The binder covers a mostly helical surface, edged by loops, where nonpolar side chains lie among charged ones. This surface belongs to a gluconate 2-dehydrogenase subunit 3 family protein from Cognatishimia, possibly a single domain of it. All structures and binding effects here are computed, not measured.

Target: MNRRDALLSFASGIAAATAFPVAAQVSIDRPLLDLVSDTILPEDALTPSASAIGAVDDVLEMVQSHQMLQQLMAFGLQWINQAAGVPFAHLPTEGREQLLKLAQDSDFNQVPGRFFHVLRVLLLEAYYAKPEALAGLPLNSAPQPEGYLPPWS

Starting design, a 75-residue minibinder: HDDEEELLEKFEKLFEEARSAGTDEEPGEAIAELISAFDELMEALLEKRGPEALRELAKFAKPLADFLISRFDSR

Co-folded model of the target and the binder:
């Protein structure tokens, strides 16, 4: 058993175990959620990142009335910010991707895996609902009239 | 091209099973299998088709998100 496996098992188990009757009010670290979401759905040549398109705002709205999902977001962000021994924002891009891959490969019944997969599904639903996501796709000339941008955008 | 279609069939089958098993005690294993299948499908689509995969993934992500929200909202 190597130290990394022990730390991940211990951290995941402790986080889940210490989530007894959690306070009714849970705080979601919004800047961290933006950064995690932008690592999952980054800006490309034709489409904005998840936070820039407004998908993170929508995810927060989706979970705002669902206490268990709010707790999942808060605890998952706590794990992501602690698992590498430095804050997520201080990791280089490759480090962020590796840490998210670790969460992706984690057991869905543990906080890191559940957080990653639930967040990604919500982000995809929110992202695709945006007109800008459609405008970035080839052959995506919508039949809608051109009027969604002011002259100065 | 065969891998993508096999993964889609697997995902759809597991999704139907997870929705049907929602009357049981703890469908967590079914949801875990469903999420794993979605993850495999997503990776295959993104690798093979790039940004166009987002359109296909949205077709599956919407009902899956609704299902997950309802499942985690039950208290």
């Amino acid at each position: 058993m190597n130290r990394r496996d022990a730390l991940l098992s211990f951290a995941s188990g402790i986080a889940a175990a210490t989530a007894f009757p959690v306070a009714a009010q849970v705080s979601i670290d919004r800047p961290l959620l933006d950064l995690v979401s932008d690592t999952i759905l980054p800006e490309d040549a034709l489409t904005p990142s998840a936070s820039a398109i407004g998908a993170v705002d929508d995810v927060l709205e989706m979970v705002q009335s669902h206490q268990m999902l709010q707790q999942l977001m808060a605890f998952g962000l706590q794990w992501i910010n602690q698992a590498a021994g430095v804050p997520f924002a201080h990791l280089p891009t490759e480090g962020r991707e590796q840490l998210l891959k670790l969460a992706q490969d984690s057991d869905f019944n543990q906080v890191p895996g559940r957080f990653f997969h639930v967040l990604r599904v919500l982000l995809l639903e929110a992202y695709y609902a945006k007109p800008e996501a459609l405008a970035g796709l080839p052959l995506n000339s919508a039949p809608q009239p051109e009027g969604y941008l002011p002259p100065w955008s | 091209h065969d891998d993508e279609e096999e993964l889609l069939e697997k995902f759809e089958k597991l999704f139907e099973e997870a929705r049907s098993a929602g009357t049981d005690e703890e469908p967590g294993e079914a949801i875990a299998e469903l999420i794993s299948a979605f993850d495999e499908l997503m990776e295959a689509l993104l690798e093979k088709r790039g940004p166009e995969a987002l359109r296909e993934l949205a077709k599956f992500a919407k009902p899956l998100a609704d299902f997950l929200i309802s499942r985690f909202d039950s208290r």

Each trial mutates the running best, initially the starting design. Mutated residues are always the binder's.

## Trial 1: positions 32 and 39

Q: In binder helix 2, A32 rests on target F108 and D39 forms a salt bridge with target R120. What do A32->I and D39->K do?

A: The design ranks lower, with no reliable pose. Lysine may repel R120, though isoleucine could also crowd F108.

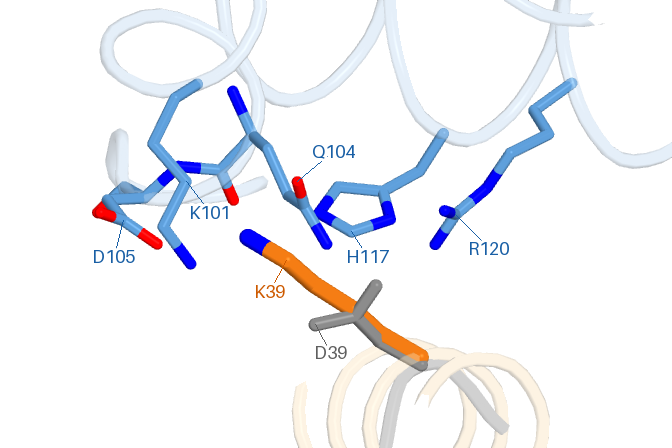
D39->K overlaid on the earlier pose near target H117 and R120, with the old side chain gray, the new one orange and target residues blue. Each close-up shows one of several predicted models, with close polar atoms joined by dashes; the discussion ignores those that don't recur across predictions.

## Trial 2: positions 32, 52 and 62

Q: A32->K changes the contact with target F108. In helix 3, E52->I replaces a residue without a steady partner, and K62->Y one lying against target E125. What follows?

A: The modelled interaction gets weaker, and the binder's placement is uncertain. Losing a positive charge beside E125 is one possible cause.

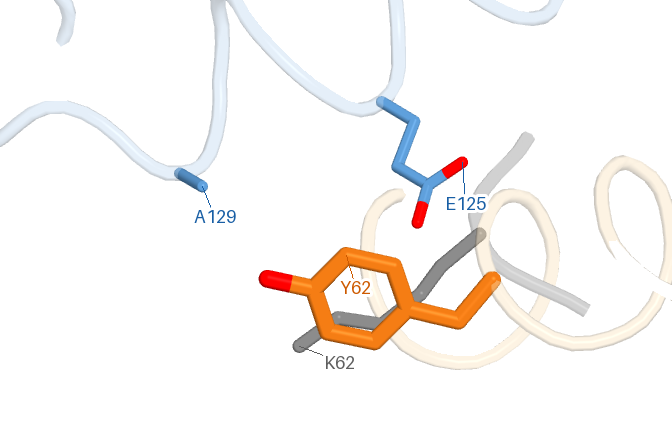
K62->Y with target E125 and A129.

## Trial 3: positions 32, 39 and 73

Q: A32->I and D39->L alter the contacts with target F108 and R120. D73->H replaces helix 3's hydrogen-bonding partner for target H66. How does this rank?

A: Lower, without a dependable pose. Removing both carboxylates may cost polar contacts, but no mutation is isolated.

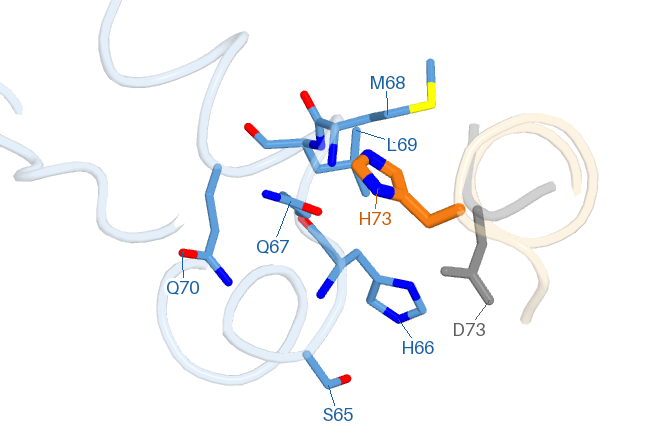
D73->H overlaid on the earlier pose near target H66, Q67 and M68.

## Trial 4: position 35

Q: I35, in helix 2, packs against target F108 and H117. What does I35->D do?

A: It weakens the modelled interaction and leaves the pose unresolved. Burying a charge against these rings is probably costly.

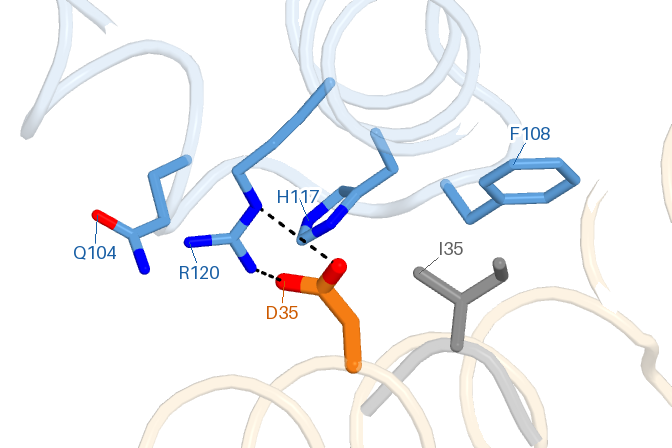
I35->D with target F108 and H117.

## Trial 5: positions 62 and 72

Q: K62 meets target E125, while F72, late in helix 3, touches target L69, F108, R114 and V118. What about K62->D with F72->M?

A: The pair ranks lower, and no convincing pose emerges. Aspartate may repel E125; methionine's share is unknown.

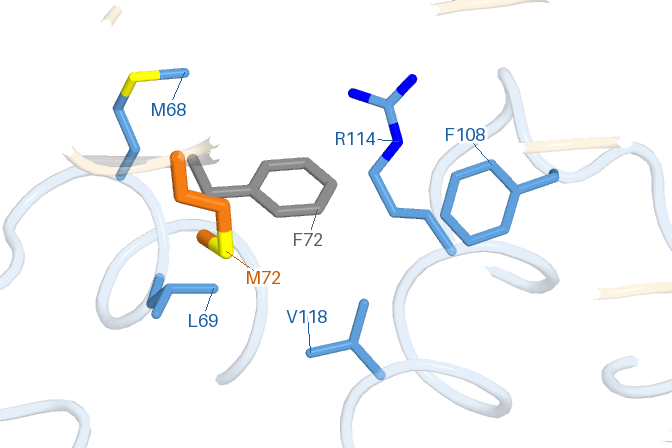
F72->M overlaid on the earlier pose near target L69, F108, R114 and V118.

## Trial 6: position 58

Q: A58, in helix 3, sits against target Y128. How does A58->D fare?

A: The modelled interaction gets weaker, with no trustworthy pose. An acid plausibly suits neither the ring nor nearby target E125.

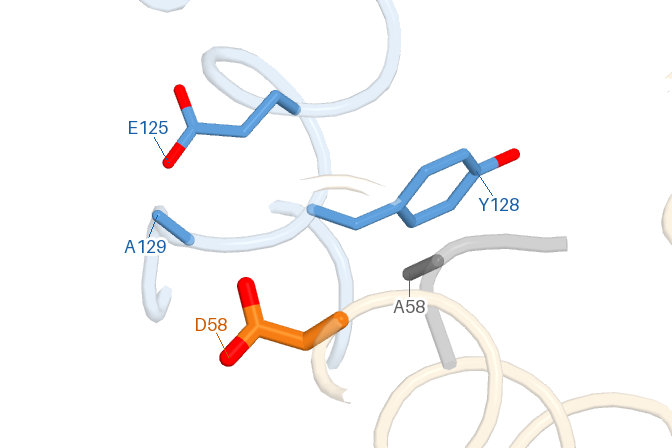
A58->D with target E125, Y128 and A129.

## Trial 7: positions 39, 58 and 72

Q: D39 pairs with target R120, A58 touches target Y128, and F72 contacts target L69, F108, R114 and V118. What do D39->N, A58->K and F72->I bring?

A: The design ranks higher and becomes the running best, with all three mutations. The pose shifts: N39 only grazes target H117 and R120, K58 lies on Y128, and I72 keeps the old contacts except F108. Lysine's long chain and charge may suit a ring near target E125, but credit cannot be divided.

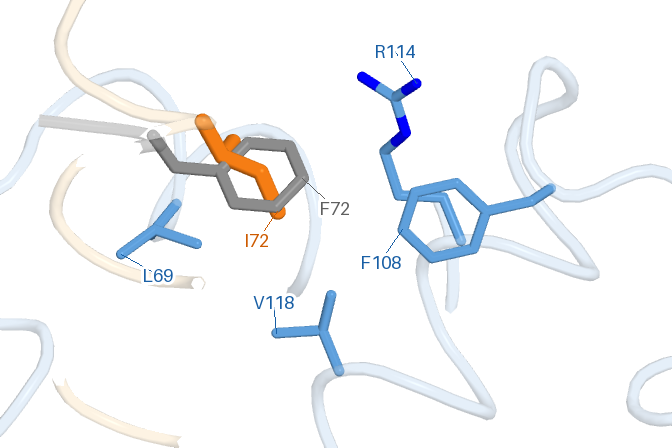
F72->I with target L69, F108, R114 and V118.

## Trial 8: position 62

Q: K62 still lies against target E125. What happens with K62->M alone?

A: The modelled interaction gets much weaker, and the pose becomes uncertain. Methionine is similarly long but neutral, suggesting that charge matters. The tyrosine and aspartate variants fit that reading.

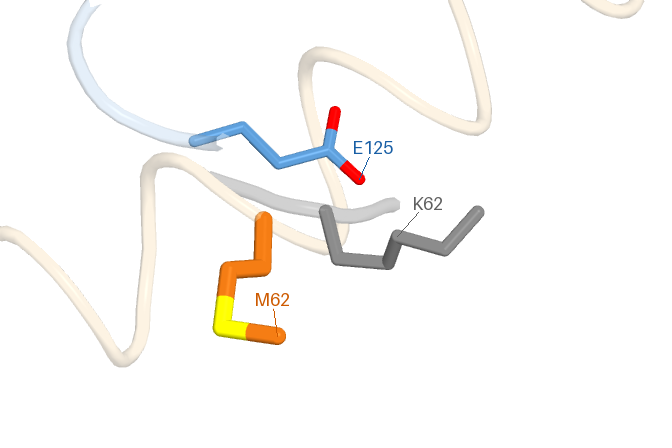
K62->M with target E125.

## Trial 9: position 69

Q: I69, in helix 3, nestles among target H66, L69 and L122. What does I69->Y do?

A: It ranks far lower, with no reliable placement. Tyrosine is probably too bulky for this space.

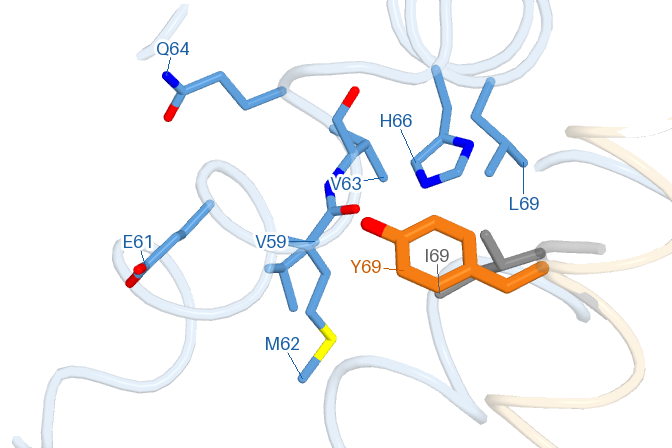
I69->Y overlaid on the earlier pose near target M62, H66 and L69.

## Trial 10: positions 65, 68 and 73

Q: Along helix 3, A65 touches target E125 and L68 touches target V121. D73 hydrogen-bonds to target H66 and the backbone of target Q67 and M68. What follows A65->E, L68->A and D73->A?

A: A much weaker modelled interaction, lacking a settled pose. Charge repulsion, reduced packing and lost hydrogen bonds could each contribute.

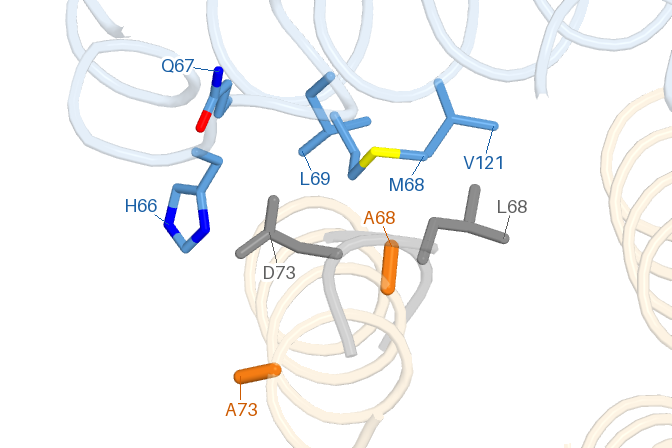
D73->A and L68->A overlaid on the earlier pose near target H66, Q67, M68 and V121.

## Trial 11: positions 38 and 73

Q: F38, in helix 2, covers target V121 and L124, and D73 bonds to target H66 and the adjoining backbone. How do F38->I and D73->Y rank?

A: Far lower, with the pose in doubt. Isoleucine may cover less surface, and tyrosine is unlikely to reproduce aspartate's hydrogen bonds.

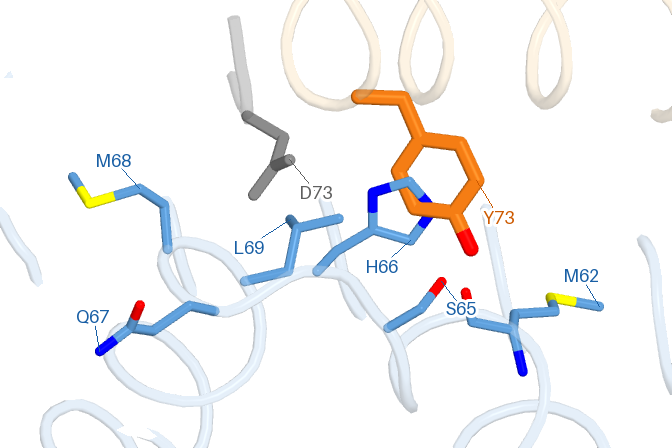
D73->Y overlaid on the earlier pose near target H66, Q67 and M68.

## Trial 12: positions 28 and 50

Q: G28, in helix 2, brushes target F108 and N109; G50, in a loop, skims target L137 and P138. What do G28->N and G50->T change?

A: The modelled interaction gets stronger, and both join the running best. N28 hydrogen-bonds to target R114, T50 has no steady partner, and binder P51 gains contact with target L139. The new bond may help, though neither mutation is tested alone.

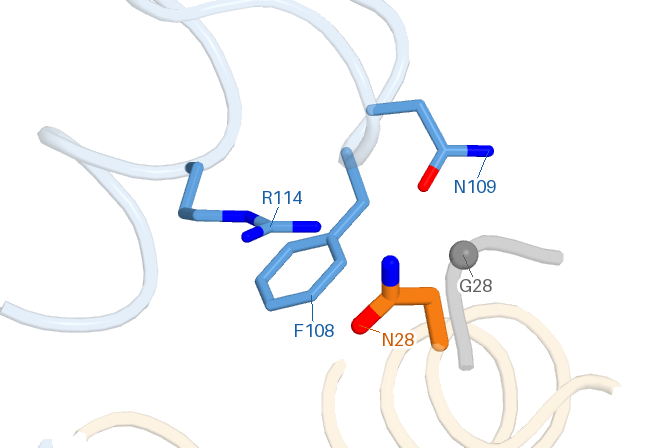
G28->N with target F108, N109 and R114.

## Trial 13: position 58

Q: K58 lies along target Y128. What comes of K58->F?

A: The design ranks lower. F58 meets target E125 and A129 instead, and binder A65 loses its contact with E125. The ring apparently fits this space less well than flexible lysine.

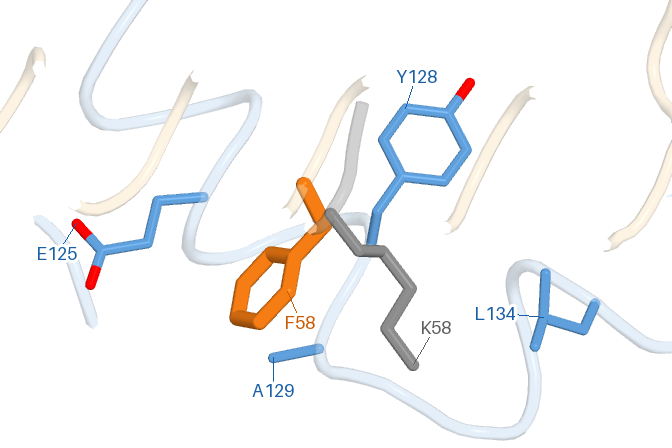
K58->F with target E125, Y128 and A129.

## Trial 14: positions 28, 40 and 54

Q: N28 bonds to target R114, E40 in helix 2 has no steady partner, and L54 in helix 3 packs against target Y128, L134 and L137. What about N28->E, E40->G and L54->G?

A: The ranking is about level, so the running best stays. E28 touches target N109 and forms a salt bridge with R114, G40 stays uninvolved, and G54 only grazes Y128 and L134. Binder P51 gains contact with L137, and binder K58 with target A129. Gains may offset leucine's lost packing.

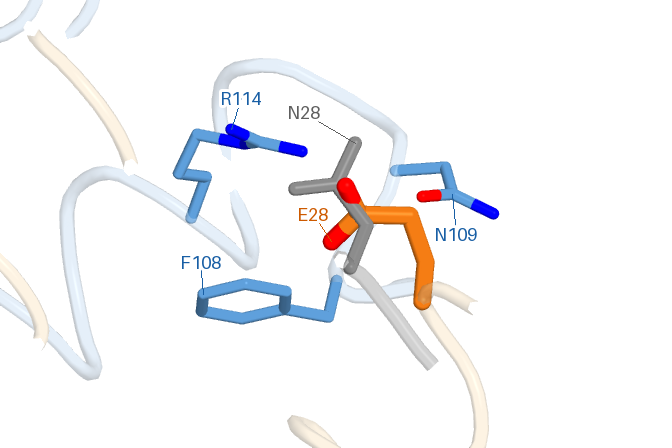
N28->E with target F108, N109 and R114.

## Trial 15: position 75

Q: R75, at the binder's C-terminus, lightly touches target M68. What does R75->Q do?

A: It strengthens the modelled interaction and is carried forward. Q75 hydrogen-bonds to target R114, probably a better neighbour for a neutral amide than for another arginine.

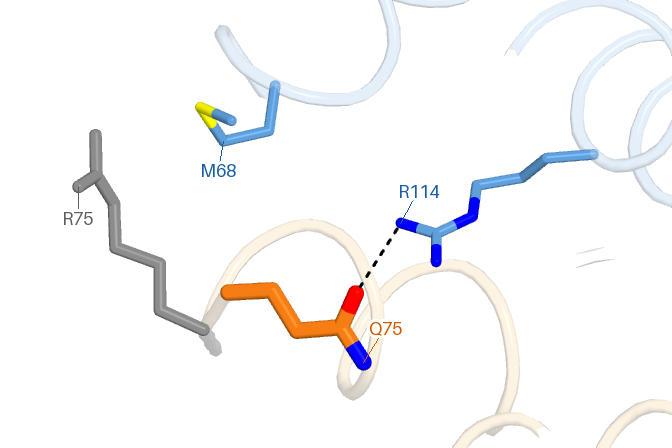
R75->Q with target M68 and R114.

## Trial 16: positions 57, 69 and 73

Q: In helix 3, L57 touches target Y128, I69 contacts target M62, H66, L69 and L122, and D73 bonds to H66 and the adjoining backbone. What follows L57->I, I69->V and D73->F?

A: The design ranks lower, and its pose shifts. I57 keeps Y128, V69 retains only H66 and L69, and F73 moves onto target L69, R114 and V118. Binder I72 loses L69 and V118, and binder Q75 loses its bond to R114. The new ring may displace them.

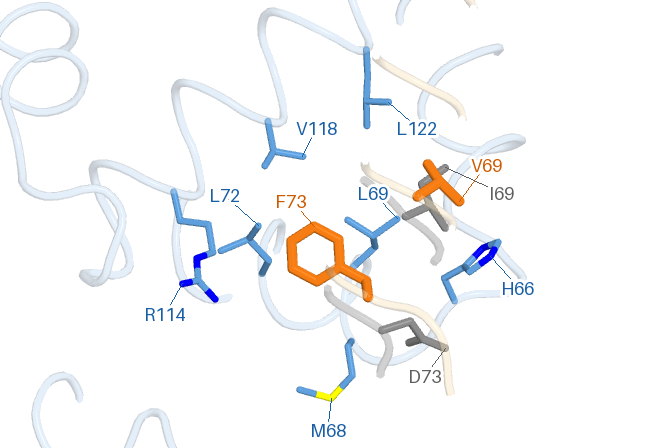
D73->F and I69->V with target H66, L69, R114, V118 and L122.

## What this target wants

The overall best comes from trial 15 and carries G28->N, D39->N, G50->T, A58->K, F72->I and R75->Q. It ranks far higher than the start, with a confidently predicted interface.

Final design: HDDEEELLEKFEKLFEEARSAGTDEEPNEAIAELISAFNELMEALLEKRTPEALRELKKFAKPLADFLISRIDSQ

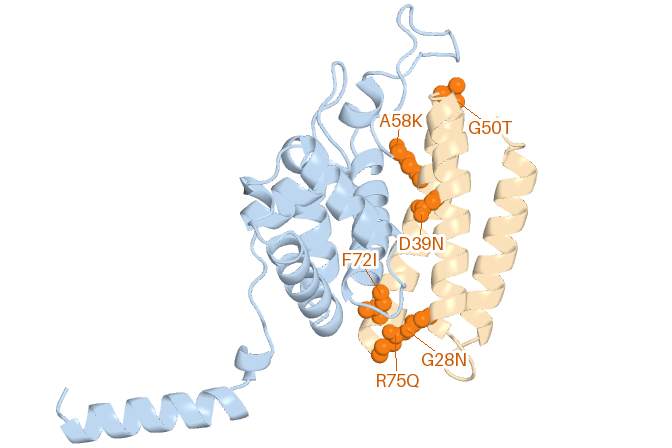
The final complex, with the target pale blue, the binder pale orange and side chains that differ from the start as orange spheres.

The predictions favor nonpolar packing from both binder helices: I31, A32 and I35 on target F108; F38, L64 and L68 on target V121; and L46, L54 and L57 on target Y128. Binder I69 and I72 supply medium-sized branched side chains around target L69.

They also favor lysines at binder positions 58 and 62, by target Y128 and E125, and binder D73 for bonding to target H66 and the adjoining backbone. Amides at binder positions 28 and 75 suit target R114. The support for K58, I72, D73 and N28 rests partly or wholly on combined mutations, and the starting salt bridge to target R120 appears dispensable.

On the binder, the predictions argue against aspartate at 35 or 58, phenylalanine at 58, tyrosine at 69, and giving up the positive charge at 62.